Student: The target is a phage tail assembly chaperone protein, TAC, or possibly one domain of it: MQILKISIPELDKKPFQVPTSNKNVKEMYRYQLAVATLTNNITDENYAEQSLKLMDTSFDYLKDVLKLTDKQIKIIDEEMDLDGMQKIINKVSARLMGMSEEEADSLDSEETEAGE

The starting binder is a nanobody: QVQLVESGGGLVQAGDSLTLSCAASGRTSSIIVMGWFRQHPGKEREFVASIVLSSGSTYYADSVKGRFTISRDDVKNMVYLQMNSLKPEDTAVYYCAALTRRRIGGLRLLEFYWGQGTQVTVSS

In silico complex, binder last:
Amino acid sequence: MQILKISIPELDKKPFQVPTSNKNVKEMYRYQLAVATLTNNITDENYAEQSLKLMDTSFDYLKDVLKLTDKQIKIIDEEMDLDGMQKIINKVSARLMGMSEEEADSLDSEETEAGE
Amino acid sequence: QVQLVESGGGLVQAGDSLTLSCAASGRTSSIIVMGWFRQHPGKEREFVASIVLSSGSTYYADSVKGRFTISRDDVKNMVYLQMNSLKPEDTAVYYCAALTRRRIGGLRLLEFYWGQGTQVTVSS
Repeated sequence: MQILKISIPELDKKPFQVPTSNKNVKEMYRYQLAVATLTNNITDENYAEQSLKLMDTSFDYLKDVLKLTDKQIKIIDEEMDLDGMQKIINKVSARLMGMSEEEADSLDSEETEAGE
Repeated sequence: QVQLVESGGGLVQAGDSLTLSCAASGRTSSIIVMGWFRQHPGKEREFVASIVLSSGSTYYADSVKGRFTISRDDVKNMVYLQMNSLKPEDTAVYYCAALTRRRIGGLRLLEFYWGQGTQVTVSS
């Protein structure tokens, strides 16, 4: 079982130790199923409610996989916006799917033009 | 959005080789990683191998490293899993998976898509 080192300097100067355990892979699946369920049900009328549910699910996912302390949860909740939190979620998910840290970090600088 | 179709499963003898194929269609430009998972009878799906489409980087579960090779054909939007030196322990339903980009309300989400699976049975 591989243990991933995932650097999230906003939360901790030391990299998080994330095992590629069946438990953590299942948490990623649970999160992705919840995302699909919530986003398929979004309407103009329920947008605020569905967004709050997605945020709660996102906190649960990060807390369980990264083993976040109360202090780190407070940083995400009080010092970050949704885009910042989503970047962390994307990095964790991409790393669990087998991307290197460098590849996962490049997701936010998405290139729209194919170089070749 | 993205559809995945696996093929190439079957019944083989221990020590044999088998190649699985996965064809992607739909919004394929949104795919960032393709890979394979497997599900043993009565167990949960487990990671087997993945390939990052932008770089071609590959990753493998320890149990298959050195025996399995993932590869791709970018023109055909195909991903392959070459399985060599098969063991009875490799018996499972193999699922192709894709991690894709999706944008909703300004958020950049990642979503998984799965194929229907293909059975691989390795007899001793």

Where do they meet?

Tutor: On a mostly helical surface of the target. Numbering each chain sequentially, without an antibody scheme, the binder's CDR1 loop lies against target Met97, Met99 and Leu107, while CDR2 covers the stretch from Met97 to Glu103. CDR3 reaches across target residues including Tyr29, Gln32, Thr39, Gln86 and Asn90, and the framework meets Lys26 and Tyr29. Every structure and binding effect we discuss is computed, not measured. Each mutant is compared with the parent, meaning the best design so far.

Student: Binder Leu110 rests against target Asn90, and its backbone hydrogen-bonds to Gln32. Does asparagine in place of Leu110 make the binder less effective?

Tutor: Yes, it is predicted to be less effective, so the parent stays. The mutant has no reliable pose from which to read contacts. Asparagine keeps the backbone groups, so the likely loss is leucine's nonpolar packing.

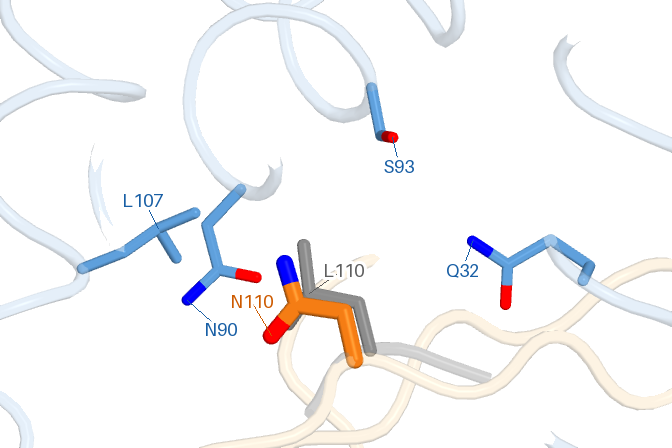
Asparagine (orange) in place of binder Leu110 (gray), with target Gln32, Asn90, Ser93 and Leu107 in blue. Throughout, dashed lines are the polar contacts of just the one model drawn; the text goes by what most predictions agree on, which may be fewer bonds.

Student: Ile104, in CDR3, touches target Thr39. What's the binding outcome of valine in place of Ile104?

Tutor: No meaningful shift is predicted, and isoleucine is retained. Valine, one carbon shorter, makes no lasting contact with the target, which suggests that this touch on Thr39 contributes little.

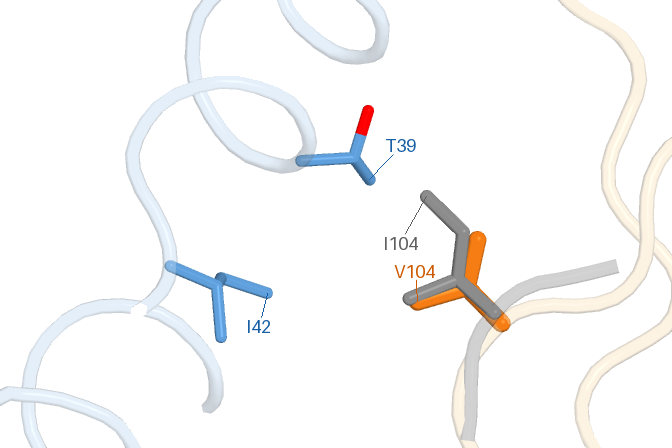
Valine in place of binder Ile104, with target Thr39 and Ile42.

Student: Binder Arg108 forms a salt bridge with target Asp83, sits near Lys87 and hydrogen-bonds to Asn90 through its backbone. What is the predicted consequence of asparagine in place of Arg108?

Tutor: None. The new residue's backbone bonds to target Gln86 and Asn90. Binder Arg101 gains a hydrogen bond to the backbone of target Leu107, and the binder's own Leu107 meets target Gln86. Removing the positive charge gives up both an attraction to Asp83 and a repulsion from Lys87, which may roughly cancel. The parent stays.

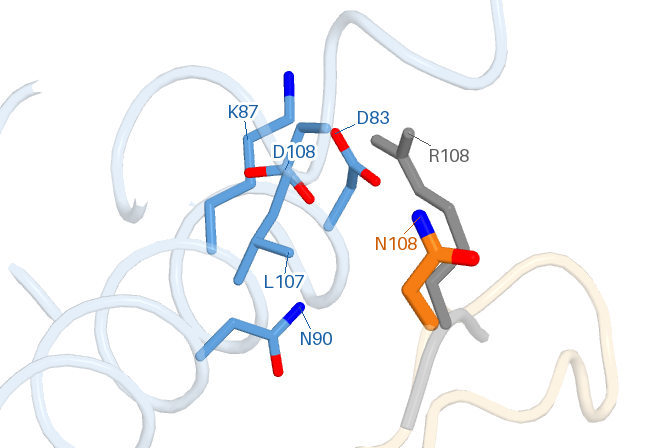
Asparagine in place of binder Arg108, with target Asp83, Lys87 and Asn90.

Student: Ser50 in CDR2 hydrogen-bonds to the backbone of target Met97, and binder Ile104 touches target Thr39. How would you characterise alanine in place of Ser50 together with arginine in place of Ile104?

Tutor: Greatly impaired binding, by prediction, and neither mutation is kept. No dependable complex emerges. Alanine lacks the bonding hydroxyl, and arginine puts a long, charged chain where a nonpolar one sits. Either or both could be responsible.

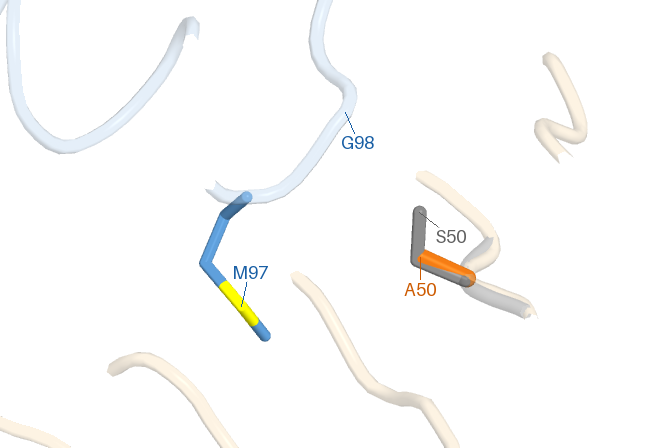
Alanine in place of binder Ser50, laid onto the parent's pose, with target Met97 and Gly98.

Student: Tyr59 in CDR2 lies along target Gly98, Met99 and Ser100, hydrogen-bonding to the Ser100 backbone and to Glu103. Binder Arg108 pairs with target Asp83. Could phenylalanine in place of Tyr59, plus tyrosine in place of Arg108, cost the binder some grip?

Tutor: Yes, the predicted grip loosens, and the parent stands. The mutant's placement is uncertain. Since position 108 tolerates asparagine, the missing Tyr59 hydroxyl is a reasonable suspect, but a bulky ring at 108 could do its own harm.

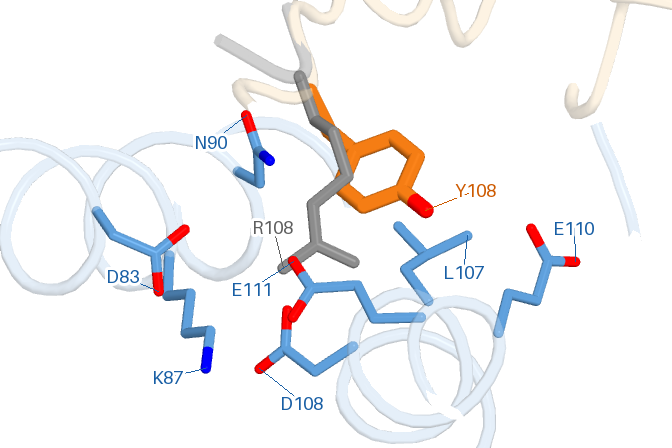
Tyrosine in place of binder Arg108, with target Asp83, Lys87 and Asn90.

Student: Ser55 in CDR2 hydrogen-bonds to target Glu103. Does arginine in place of Ser55 render the binder less effective?

Tutor: Yes, weaker binding is expected, so serine stays. Arginine might seem a natural partner for glutamate, but no convincing pose results. Perhaps a spacing that suits a short hydroxyl side chain cannot accommodate such a long one.

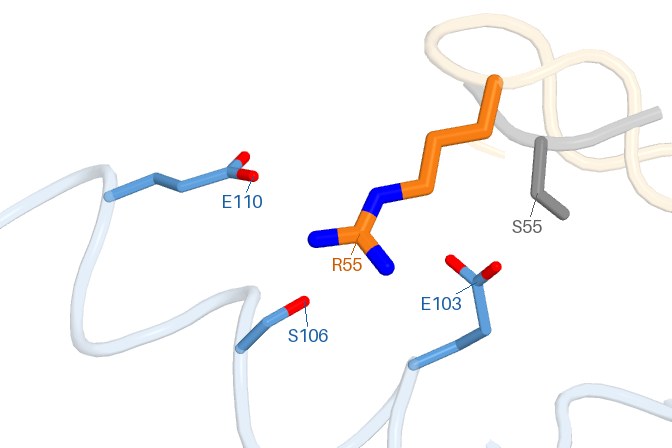
Arginine in place of binder Ser55, with target Glu103, Ser106 and Glu110.

Student: Ile32 in CDR1 leans on target Leu107. What comes of valine in place of Ile32?

Tutor: No real shift in computed binding, and the parent is unchanged. Valine still reaches that leucine, and binder Arg101 picks up contact with target Glu111. A slightly smaller branched side chain apparently does the same job.

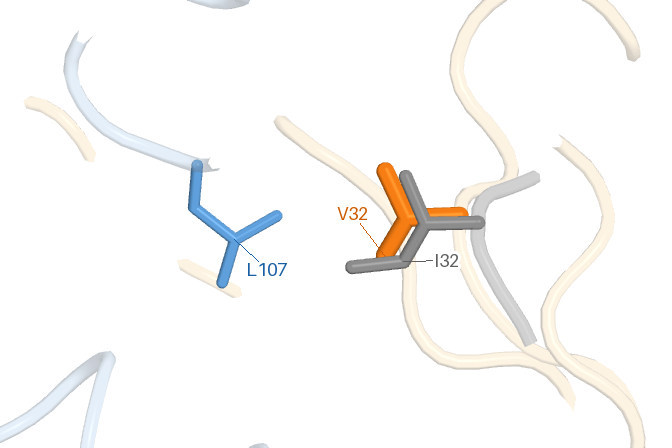
Valine in place of binder Ile32, with target Leu107.

Student: Binder Tyr59 contacts target Gly98 through Ser100 and Glu103, while binder Leu110 meets target Gln32 and Asn90. Characterise the outcome of asparagine in place of both Tyr59 and Leu110.

Tutor: Impaired binding is predicted, and the pair is dropped. There is no trustworthy pose to inspect. The mutation at 110 is already unfavorable alone, so this mutant says little about the separate cost of losing the tyrosine ring.

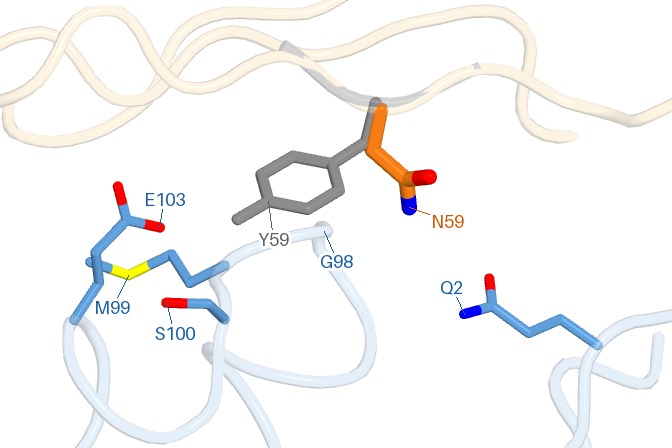
Asparagine in place of binder Tyr59, laid onto the parent's pose, with target Gln2, Gly98, Met99, Ser100 and Glu103.

Student: Back to binder Ile32, against target Leu107. Can you sum up glycine in place of Ile32?

Tutor: A steep decline in predicted binding, so isoleucine stays. The mutant finds no clear position on the target. Glycine removes the packing side chain and frees the backbone, which may also unsettle CDR1.

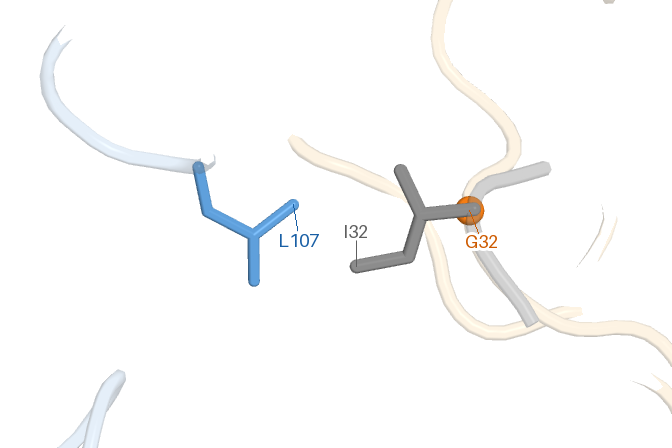
Glycine in place of binder Ile32, with target Leu107.

Student: At that same contact with target Leu107, how would you characterise tryptophan in place of Ile32?

Tutor: Severely impaired binding in the prediction, again without a reliable pose, and the parent stays. Tryptophan is probably too large. With valine tolerated and both extremes disfavored, the position seems to need a medium-sized nonpolar side chain.

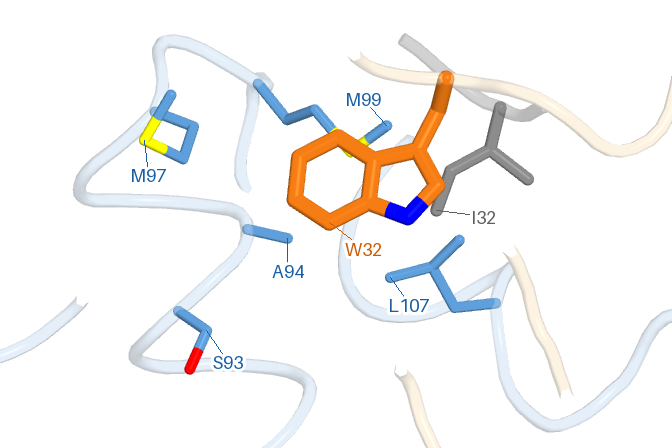
Tryptophan in place of binder Ile32, with target Ser93, Ala94, Met97, Met99 and Leu107.

Student: Leu109 in CDR3 sits against target Gln86. Could proline in place of Leu109 cost some grip?

Tutor: Yes, the modelled grip loosens, and leucine remains. The bound arrangement is unresolved, but proline restricts the backbone and has less reach than leucine. It might disturb binder residues 108 and 110, whose backbones both bond to the target.

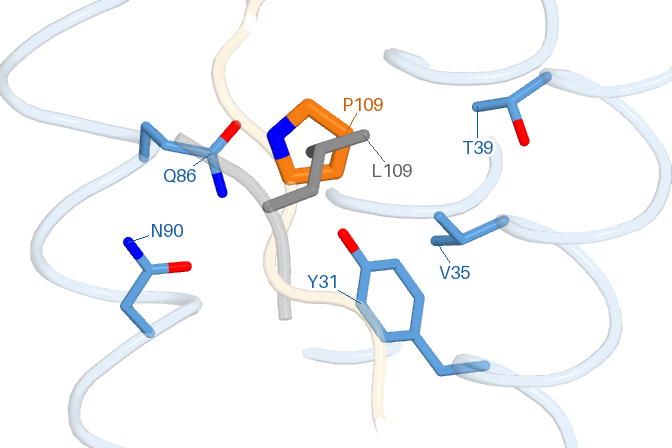
Proline in place of binder Leu109, with target Tyr31, Val35, Thr39, Gln86 and Asn90.

Student: Ser57 in CDR2 also hydrogen-bonds to target Glu103. Does glycine in place of Ser57 make the binder less effective?

Tutor: No, it is predicted to be about equally effective, and the parent is kept. Glycine has no stable target contact. Binder Tyr59 loses its packing with target Met99 and its bond to Ser100, and binder Glu44 its packing with target Lys26. The contacts don't explain why these losses cost so little.

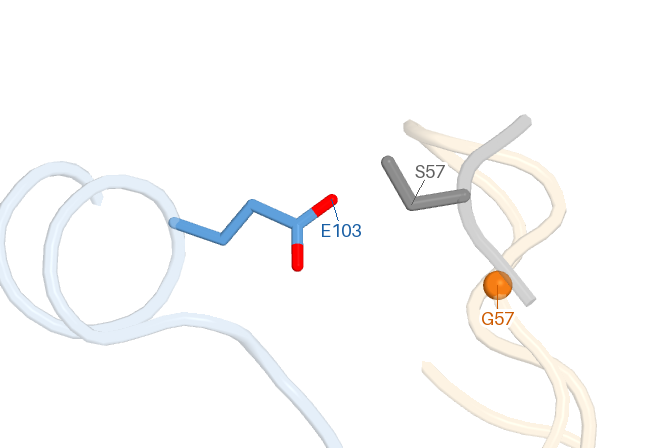
Glycine in place of binder Ser57, with target Glu103.

Student: Phe112 in CDR3 nestles among target Met28, Tyr29, Gln32 and Met97. What is the predicted consequence of leucine in place of Phe112?

Tutor: Improvement. This mutant becomes the parent. Leucine gives up target Met28, keeps the other partners and adds a backbone hydrogen bond to Gln32. The smaller side chain may let the backbone settle into bonding position while preserving nonpolar packing.

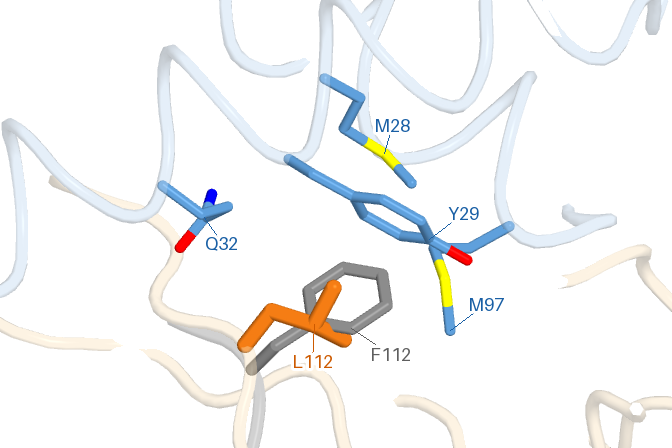
Leucine in place of binder Phe112, with target Met28, Tyr29, Gln32 and Met97.

Student: In CDR3, Arg103 only grazes target Glu111 and Glu116, while binder Leu107 rests on target Leu82. Characterise proline in place of Arg103 combined with valine in place of Leu107.

Tutor: Predicted binding is greatly impaired, so neither carries forward. No credible pose emerges. Proline could distort the loop even from a position with little contact, and valine may fall short of Leu82, but this pair cannot separate those effects.

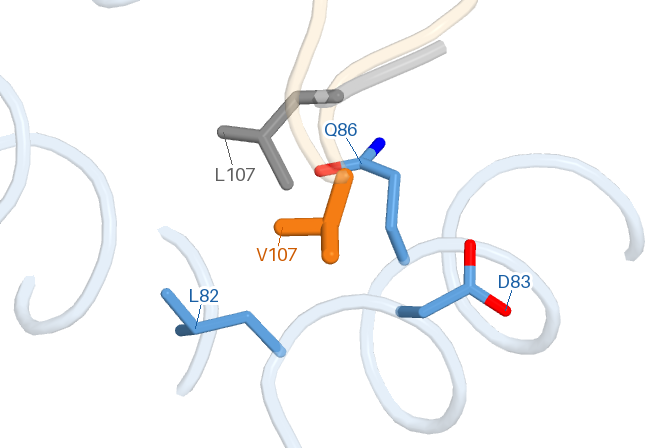
Valine in place of binder Leu107, laid onto the parent's pose, with target Leu82, Asp83 and Gln86.

Student: Binder Ile32 touches target Leu107, and Val52 in CDR2 lies against target Met99 and Glu103. Could valine in place of Ile32, with threonine in place of Val52, cost some grip?

Tutor: No, the predicted grip tightens, and both mutations join Leu112 in the new parent. Val32 keeps its contact, Thr52 both touches and hydrogen-bonds to target Glu103, and binder Leu107 gains contact with target Gln86. Threonine resembles valine in shape but offers the carboxylate a hydroxyl. Since Val32 alone is neutral in the earlier parent, threonine is the likelier contributor, though it is not tested alone.

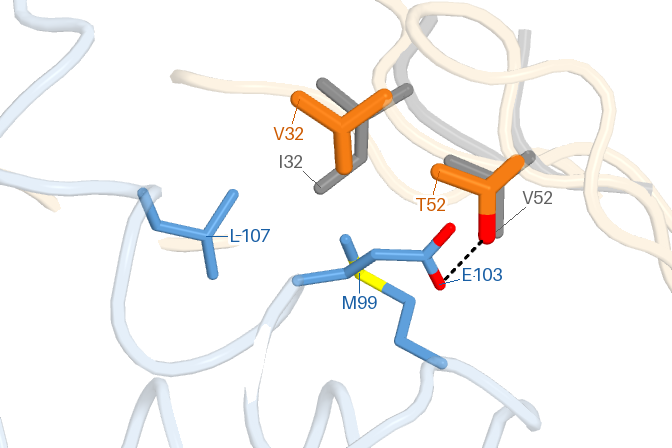
Threonine in place of binder Val52 and valine in place of Ile32, with target Met99, Glu103 and Leu107.

Student: Binder Leu107 now touches target Leu82 and Gln86. Does valine in place of Leu107, by itself, render the binder less effective?

Tutor: Yes, less effective by prediction, so leucine stays. Valine keeps Gln86 but loses Leu82, suggesting that reach matters. Binder Thr52 and Ser57 also lose their bonds to target Glu103. Binder Tyr59 trades its bond to target Gln2 for bonding and packing with Thr20, and binder Arg108 bonds to the backbone of target Asp108, apparently without compensating. The larger drop with proline at 103 hints that proline adds harm, although the parents differ.

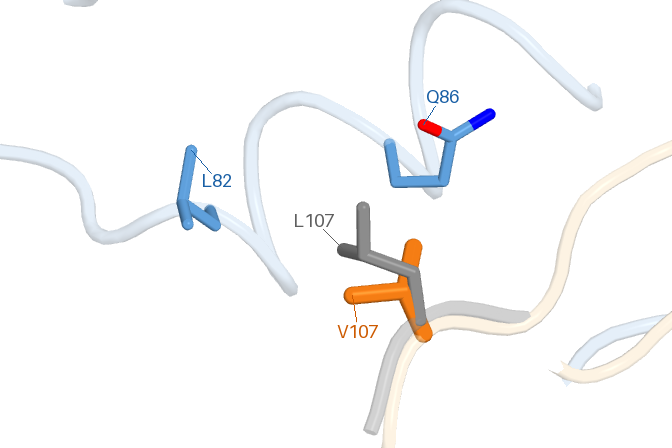
Valine in place of binder Leu107, with target Leu82 and Gln86.

Student: Binder Leu110 still meets target Asn90 and bonds through its backbone to Gln32. What's the outcome of methionine in place of Leu110?

Tutor: A reduction in computed binding, and the parent stands. Methionine keeps both contacts and reaches target Leu107. Binder Gly106 gains a backbone bond to target Tyr47, and binder Leu107 leaves target Gln86 while gaining Leu38 and Tyr47. However, the salt bridges from binder Glu44 to target Lys26 and from binder Arg101 to target Glu110 disappear. The longer side chain may shift the binder at their expense.

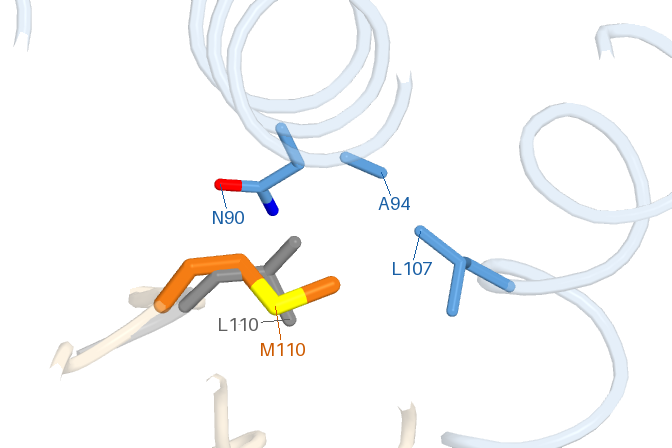
Methionine in place of binder Leu110, with target Asn90, Ala94 and Leu107.

Student: Which design is best overall?

Tutor: The one with valine in place of Ile32, threonine in place of Val52 and leucine in place of Phe112. It is predicted to bind far better than the start, with a confidently modelled interface: QVQLVESGGGLVQAGDSLTLSCAASGRTSSIVVMGWFRQHPGKEREFVASITLSSGSTYYADSVKGRFTISRDDVKNMVYLQMNSLKPEDTAVYYCAALTRRRIGGLRLLELYWGQGTQVTVSS

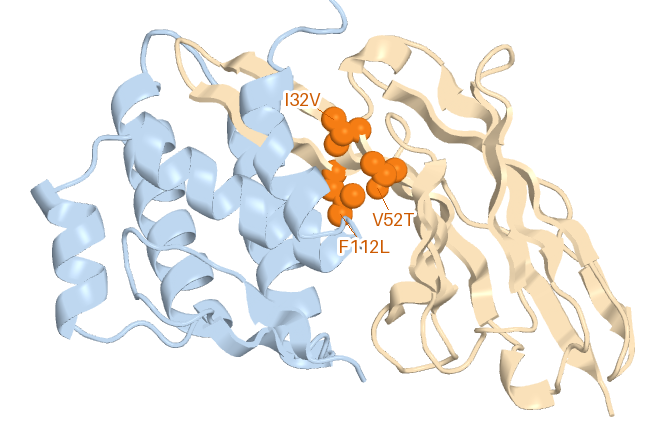
The whole final complex, with the target pale blue, the binder pale orange and the side chains that differ from the start as orange spheres.

Student: So what does this target want from a binder?

Tutor: The predictions favor nonpolar side chains of well-matched size: valine or isoleucine at binder position 32 against target Leu107, and leucines at binder 107 against Leu82 and Gln86, at 109 against Gln86, at 110 against Asn90, and at 112 against Gln32 and Met97. The CDR3 backbone supplies hydrogen bonds to target Gln32 and Asn90.

Around target Glu103 they favor small hydroxyl side chains, with threonine at binder 52 and serine at 55, while Ser57 appears dispensable. Binder Ser50 and Tyr59 seem worth keeping, as do the salt bridges from Glu44 and Arg101, though no mutant isolates them. Valine at 104 and asparagine at 108 are tolerated.

The predictions argue against glycine or tryptophan at binder 32, arginine at 55, valine at 107, asparagine or methionine at 110, and proline at 109 and possibly 103.